# Designing an antibody against an Lrp/AsnC family regulator

The target is an Lrp/AsnC family transcriptional regulator from Euryarchaeota.

Target sequence: MIAFILCVVQPGTEEDVIEKISNMKNVIEVHELYGEYDMIVKVNVKELGELDILTSSIRRVPGVQMSSTMIKK

Starting antibody Fv, numbered sequentially along each chain: VH: EVQLVQSGAEVKKPGSSVKVSCKASGGSLRFYASSWVRQAPGQGLEWMGGIIPLIDMENYAQKFQGRVTITADESTSTAYMELSSLRSEDTAVYYCARLPLLKKEDDHFSWGQGTLVTVSS VL: NFMLTQPHSVSESPGKTVTISCTRSSGSIGSNAIYWYQQRPGSAPTTVIYRNNKRPSGVPDRFSGSIDSSSNSASLTISGLKTEDEADYYCQSAAIFSLYFVFGGGTKLTVL

This is the structural model for those sequences.
Amino acid sequence: MIAFILCVVQPGTEEDVIEKISNMKNVIEVHELYGEYDMIVKVNVKELGELDILTSSIRRVPGVQMSSTMIKK
Amino acid sequence: EVQLVQSGAEVKKPGSSVKVSCKASGGSLRFYASSWVRQAPGQGLEWMGGIIPLIDMENYAQKFQGRVTITADESTSTAYMELSSLRSEDTAVYYCARLPLLKKEDDHFSWGQGTLVTVSS
Amino acid sequence: NFMLTQPHSVSESPGKTVTISCTRSSGSIGSNAIYWYQQRPGSAPTTVIYRNNKRPSGVPDRFSGSIDSSSNSASLTISGLKTEDEADYYCQSAAIFSLYFVFGGGTKLTVL
Repeated sequence: MIAFILCVVQPGTEEDVIEKISNMKNVIEVHELYGEYDMIVKVNVKELGELDILTSSIRRVPGVQMSSTMIKK
Repeated sequence: EVQLVQSGAEVKKPGSSVKVSCKASGGSLRFYASSWVRQAPGQGLEWMGGIIPLIDMENYAQKFQGRVTITADESTSTAYMELSSLRSEDTAVYYCARLPLLKKEDDHFSWGQGTLVTVSS
Repeated sequence: NFMLTQPHSVSESPGKTVTISCTRSSGSIGSNAIYWYQQRPGSAPTTVIYRNNKRPSGVPDRFSGSIDSSSNSASLTISGLKTEDEADYYCQSAAIFSLYFVFGGGTKLTVL
């Protein structure tokens, strides 16, 4: 199951946040964005329970201020 | 540099539909927002809607809701805009434009050349 | 749900400086990135400013963009005006991941 997690990140923490998220299990890609979000995280998980665990882990990374999850159709 | 190439001009009758294509030559749509903008003769730019293929998201300006459908084919790097129930006031030049999503991309809107759609009896 | 208001026209002499305003009716101008487009007669628009104040490659540095929170507006400033700068100019507010874009009504710049 492919999902995308859009993050707002505290200015100045971007490099550290990318490093931490890139090393998480089931994280496929991390990209910096322009616009209202600062990052997009592509993930591949078995089911919604794993997605919830992964989104919670991302939100706990120092510098991550908020996130929004989109599941690929 | 990626170029956006649109399909050719069309003459349509009222009540019909038009589908305009926009191909990204030498590039991909995956990491872009594709946007559609029209301009009636002597008028300003009017946003119609857009699509972000990466996240399967599309949205439309309220004025066009129910008449416009925007799609993308990532395999051919082509976006489409279809406008139905055409009226004479839909006579305009239709532009596609795209905006990179990724901070590492060259990151301004690129515009297609425009497609004239004329709606007349 | 907001509008962007631009003056209908501005004019100035070659070599002078002009500023084109773009005022947001509700919500903060700083909530979304502002883009500026130049459109010469018979041509497709081209981007002259992106993300408030950045210039694409090939756009002269006499084009600049700014944001003013106190007037809730964006501005395009063109210094050292040339006759080739005579065009229509549009501001645009872009909420990219909401796919919500708003164009200003456009400003005709005449260089006399």

Every structure and outcome here is computed, and none is measured.

## Design 1

What does VH K103->W do in CDR-H3?

Result: Predicted binding is about the same. The lysine's salt bridge to target E32 and backbone hydrogen bond to target Y34 disappear. Tryptophan keeps the main-chain hydrogen bond with target E32 and adds packing against target L33, which may compensate. The starting antibody remains the template, the best design so far.

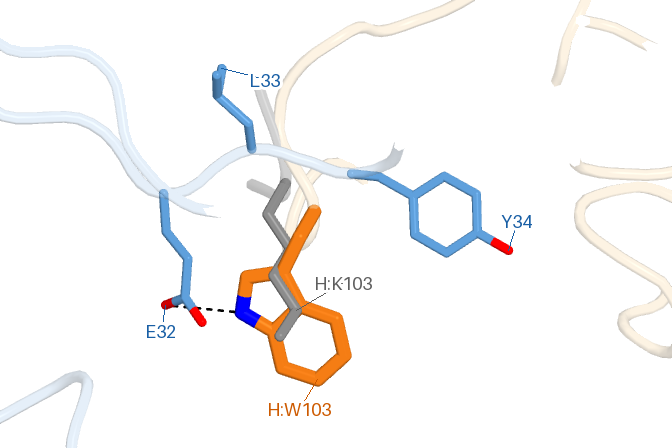
VH K103->W beside target E32, L33 and Y34, with the old side chain gray, the new one orange and target residues blue. In every panel, a dashed line is a polar contact in that particular model; the text counts only contacts that most of the models share.

## Design 2

What happens when VH D106->T + VL R51->Y removes two charges?

Result: The modelled interface improves, and both substitutions enter the template. VH 106 has no lasting target contact in either form. At VL 51, tyrosine takes over arginine's packing against target Y34, which also gains VL I96 as a partner and loses VH D107 packing. An aromatic neighbor may suit that ring, but neither substitution is tested alone.

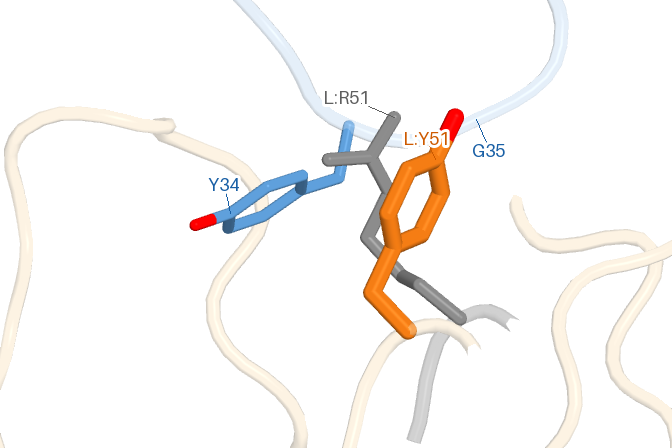
VL R51->Y beside target Y34 and G35.

## Design 3

How does VH S28->I in CDR-H1 fare?

Result: It is expected to help and is carried forward. Neither residue holds a contact with the target, but nearby VH F31 now settles against target L33 and I40. The benefit may come indirectly from this hydrophobic packing, even though VL I96 and S98 lose contacts with target Y34 and E36, respectively.

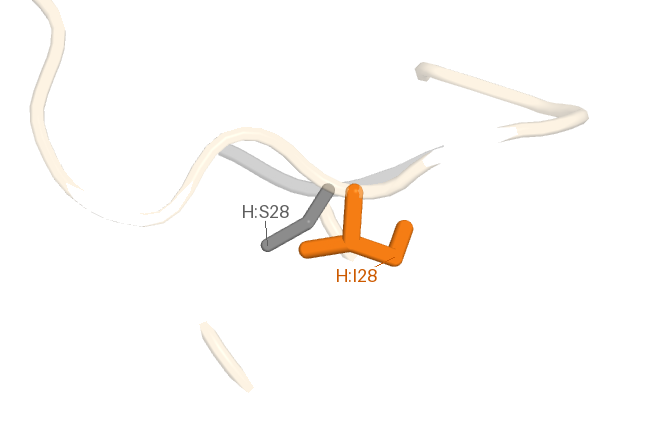
VH S28->I, with no target residue near enough to draw.

## Design 4

What follows from VH F31->T + VH D56->L?

Result: The antibody is predicted to bind more weakly, so the template stands. Small, polar threonine gives up the ring's packing on target L33 and I40. Leucine trades a salt bridge with target K72 for packing on target K73, and VH R30 loses its salt bridge to target E29. Any of these losses could contribute.

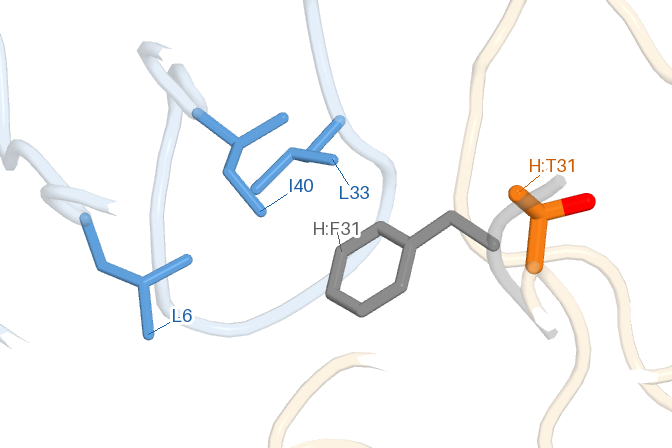
VH F31->T beside target L6, L33 and I40.

## Design 5

And if VH L101->D + VL A95->R introduces two charges?

Result: The pair is computed to be unfavorable and is dropped. The antibody shifts on the target, and the main-chain hydrogen bond between VH 101 and target Y34 is lost. Arginine might have paired with acidic target E36, but it only grazes that residue, as alanine does.

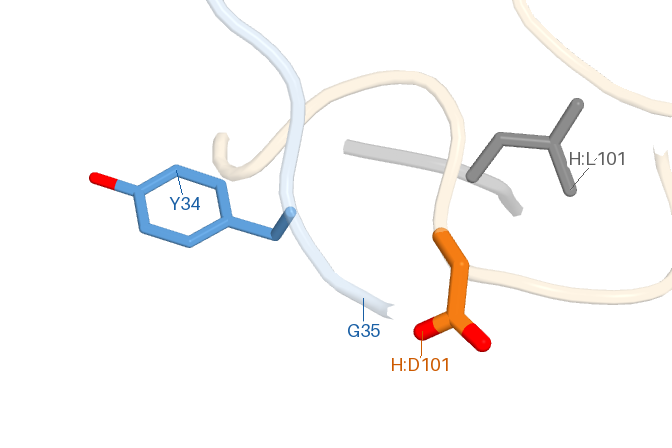
VH L101->D beside target Y34 and G35, with the old binder laid onto the new pose.

## Design 6

Where does VH I55->F + VH K103->T lead?

Result: The modelled interface deteriorates sharply, and neither substitution is kept. Their own contacts do not explain this: phenylalanine keeps target M70 and adds I40, while threonine preserves the lysine's contacts. Losses elsewhere may matter, including the VH R30 salt bridge to target E29 and the VH K104 hydrogen bond to target H31.

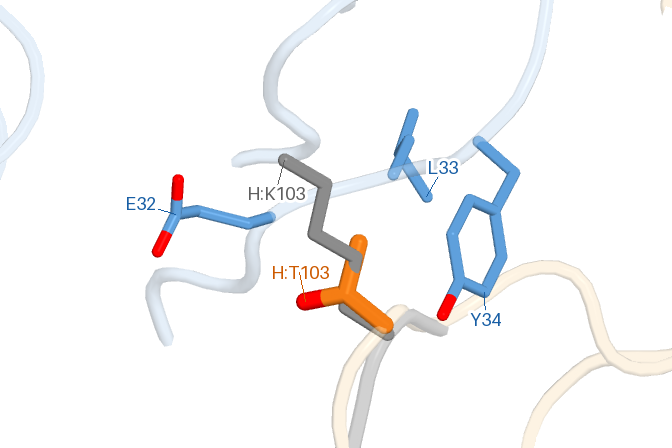
VH K103->T beside target E32, L33 and Y34.

## Design 7

What would you expect of VH L54->Y + VL I34->V?

Result: This design is predicted to bind more tightly and becomes the template. Leucine at VH 54 touches only target F4. Tyrosine spreads across the target's strand residues F4, E29, H31, I40 and K42 and hydrogen-bonds to E29. A ring with a polar tip seems suited to this partly hydrophobic, partly charged surface. VL 34 makes no steady contact either way, though an indirect contribution remains possible.

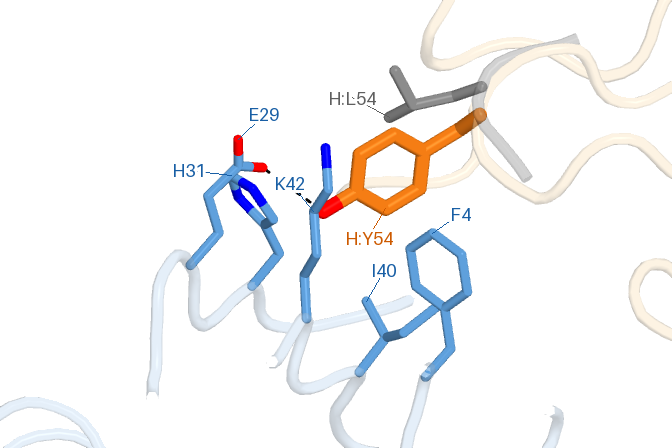
VH L54->Y among target F4, E29, H31, I40 and K42, with the old binder laid onto the new pose.

## Design 8

What do two phenylalanines, VH Y54->F + VH E105->F, bring?

Result: They are expected to hurt, and the template is unchanged. Without its hydroxyl, VH 54 keeps most of its packing but loses the hydrogen bond to target E29 and contact with target K42. VH F105 gains a backbone hydrogen bond to target Y34. This suggests that the hydroxyl matters, although the second substitution clouds the comparison.

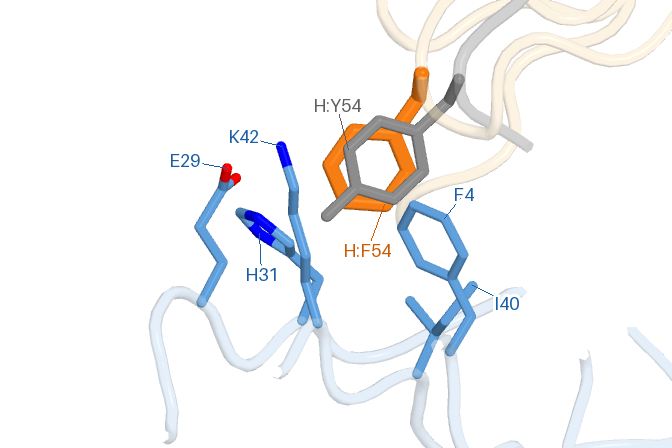
VH Y54->F among target F4, E29, H31, I40 and K42.

## Design 9

How does VH L102->F + VL Y51->R compare with the template?

Result: By the model, it is about as likely to bind, and it is not adopted. Phenylalanine keeps target H31 and reaches L33, while the restored arginine rests on target Y34 as tyrosine does. However, VH F31 and Y54 both lose target H31, so the larger ring may just redistribute packing.

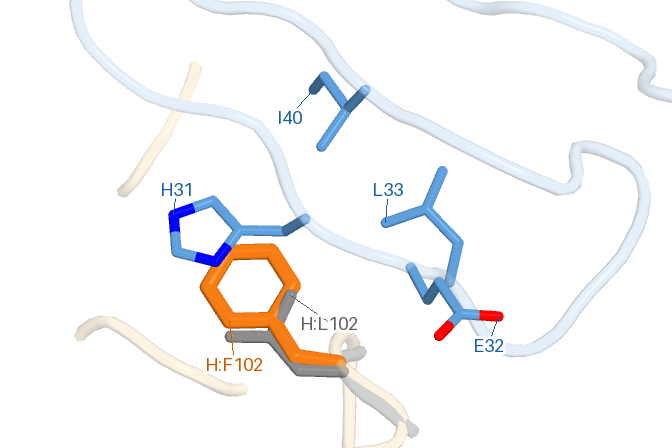
VH L102->F beside target H31, E32, L33 and I40.

## Design 10

What comes of VH E105->D + VL A33->S?

Result: The pair is computed to be favorable and joins the template. The shorter acid at VH 105 still only brushes target Y34, and serine brings VL 33 into marginal contact with target G35. Such faint contacts do not explain the gain.

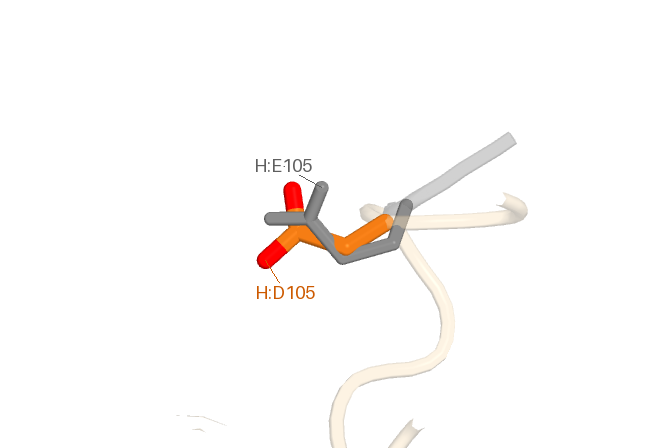
VH E105->D, with no target residue near enough to draw.

## Design 11

What if VH Y54->L + VL Y51->R restores two starting residues?

Result: The antibody is far less likely to bind, by the model, so both tyrosines stay. Leucine retains only target I40, surrendering the broad packing and the hydrogen bond to target E29. VL 51 loses its contact with target G35, and VL Y50 comes off target Y34. Thinning two patches at once may explain the size of the drop.

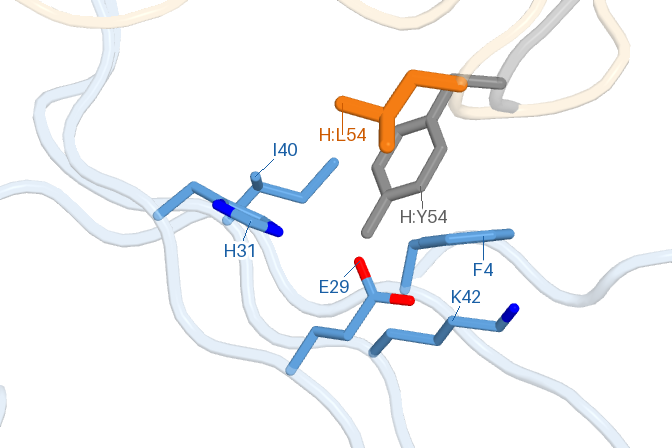
VH Y54->L among target F4, E29, H31, I40 and K42.

## Design 12

What is the effect of VH L101->W + VL K54->M?

Result: The pair is computed to be roughly neutral, leaving the template as it is. Tryptophan exchanges the main-chain hydrogen bond with target Y34 for packing on target L33, perhaps an even trade. Methionine makes only glancing contact with target Y34, where lysine has no steady partner.

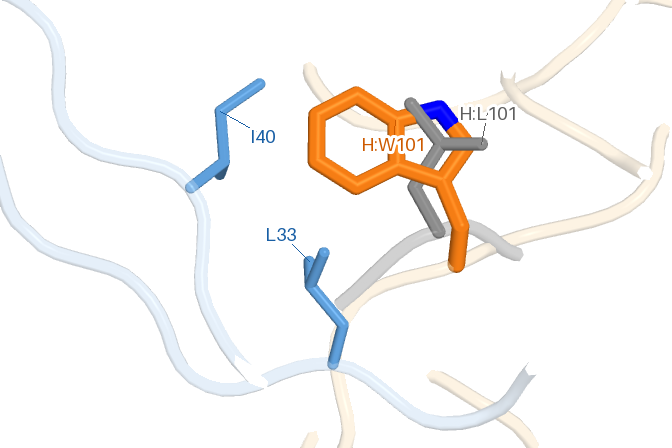
VH L101->W beside target L33 and I40.

## Design 13

How does CDR-H3 respond to VH L101->V + VH K103->Y?

Result: Binding is predicted to be much weaker, and the pair is discarded. Both positions keep their main-chain hydrogen bonds, and tyrosine even adds contacts with target L33 and Y34, so local contacts offer no explanation. The cost may lie elsewhere, as VH F31, Y54 and P100 lose target H31, I40 and Y34, respectively.

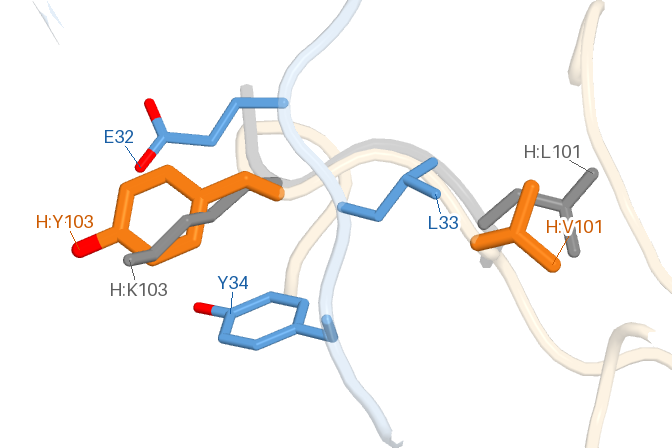
VH L101->V + VH K103->Y beside target E32, L33 and Y34.

## Design 14

What about one substitution in each chain, VH M57->T + VL I96->K?

Result: The modelled interface is about as good as before, and the template stays. Threonine gives up methionine's packing on target M70. VL 96 swaps a backbone hydrogen bond to target E36 for a bond to the backbone of target Y34. On that same target residue, VH T106 packing replaces that of VH P100. Gains and losses appear to balance.

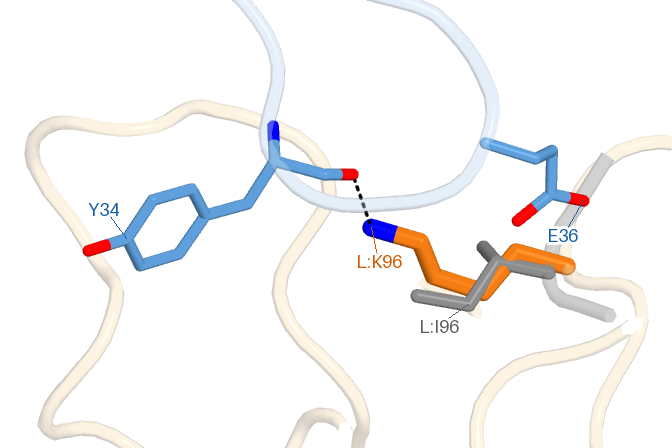
VL I96->K beside target Y34 and E36.

## Design 15

Which way does VH I55->M + VH K104->S go?

Result: It is expected to hurt and is left behind. Flexible methionine keeps target F4 but touches target I40 instead of M70, while VH 104 has no stable contact before or after. The main-chain bond between VH L101 and target Y34 also disappears. Branched isoleucine may fit better, but its role is not isolated.

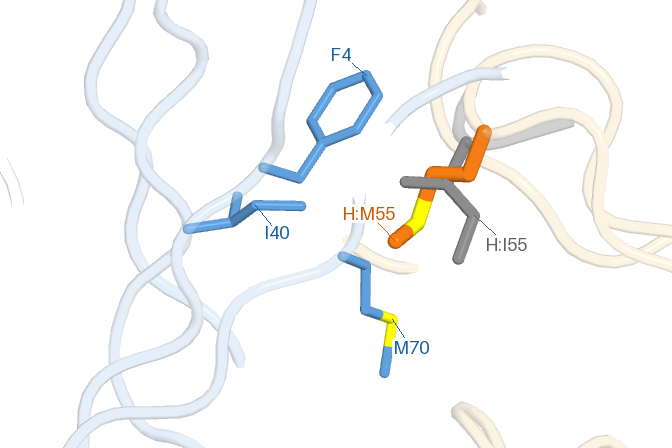
VH I55->M beside target F4, I40 and M70.

## Design 16

What happens with two tryptophans, VH P100->W + VH T106->W?

Result: The pair is computed to be strongly unfavorable and is not retained. In the template, proline lies against target Y34 and threonine skims it, whereas neither tryptophan finds a steady target contact. VH Y54 also loses target I40 and K42. Added bulk, or the loss of proline's rigidity, may reshape CDR-H3.

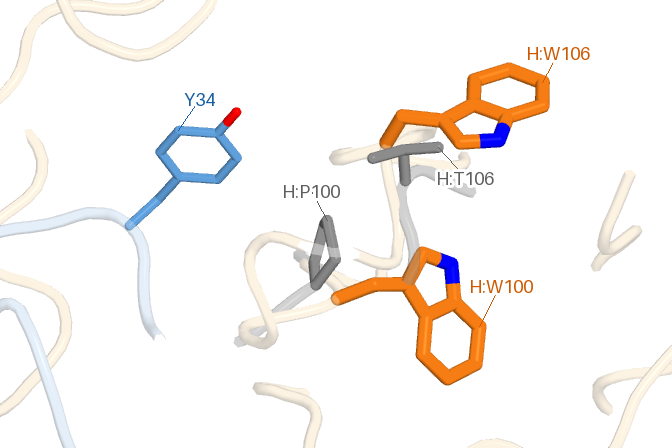
VH P100->W + VH T106->W beside target Y34.

## Design 17

How does VH Y54->L + VH T106->D turn out?

Result: The modelled interface deteriorates, and the template holds. Aspartate gains packing and a hydrogen bond with target Y34, but leucine keeps only target F4. The new contacts apparently cannot replace the tyrosine's reach across the target's strands.

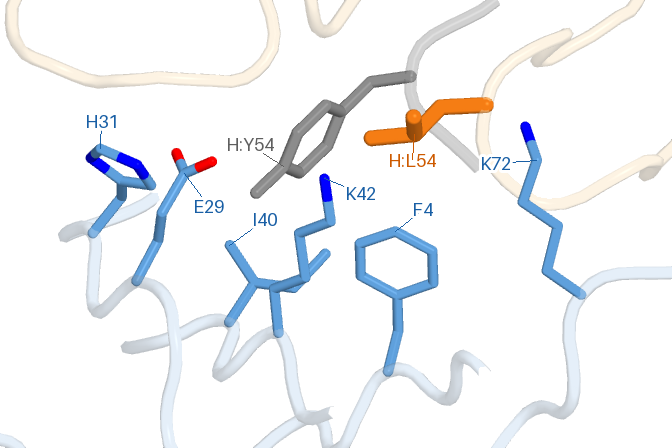
VH Y54->L among target F4, E29, H31, I40, K42 and K72.

## What this target wants from a binder

Design 10 is the best overall and, by the model, is far more likely to bind than the starting antibody, with a confidently predicted interface. It carries VH S28->I + L54->Y + E105->D + D106->T and VL A33->S + I34->V + R51->Y.

Final sequence: VH: EVQLVQSGAEVKKPGSSVKVSCKASGGILRFYASSWVRQAPGQGLEWMGGIIPYIDMENYAQKFQGRVTITADESTSTAYMELSSLRSEDTAVYYCARLPLLKKDTDHFSWGQGTLVTVSS VL: NFMLTQPHSVSESPGKTVTISCTRSSGSIGSNSVYWYQQRPGSAPTTVIYYNNKRPSGVPDRFSGSIDSSSNSASLTISGLKTEDEADYYCQSAAIFSLYFVFGGGTKLTVL

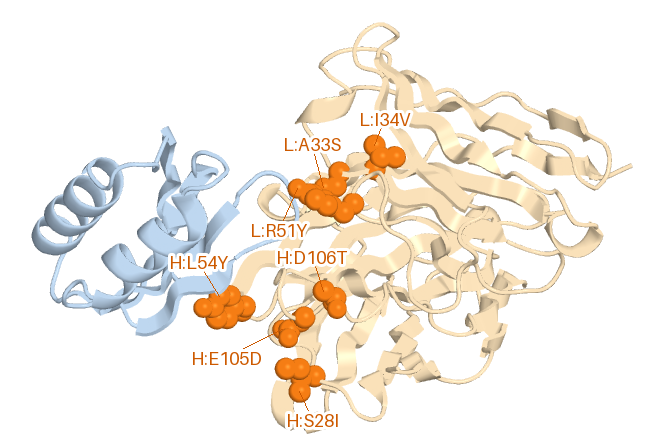
The final complex, with the target pale blue, the binder pale orange and side chains that differ from the start as orange spheres.

On the target's strands, the predictions favor tyrosine at VH 54, covering target F4, H31, I40 and K42 and hydrogen-bonding to E29. Around it, VH R30 supplies a positive charge for target E29, hydrophobic VH I55 meets target F4 and M70, and VH F31 and L102 lie against target H31.

Along target E32 to Y37, they favor main-chain pairing by VH L101 and K103, with the rings of VH P100 and VL Y50 against target Y34. Aromatic VL Y51 covers target G35, and VL F97 reaches target L6, L33 and Y37.

The predictions argue against replacing VH Y54 or I55, shrinking VH F31, putting an acid at VH 101, or crowding VH 100 and 106 with tryptophan. VH 103 tolerates tryptophan, yet designs with threonine or tyrosine there fare much worse. All these warnings come from paired substitutions, so blame at any single position remains an inference.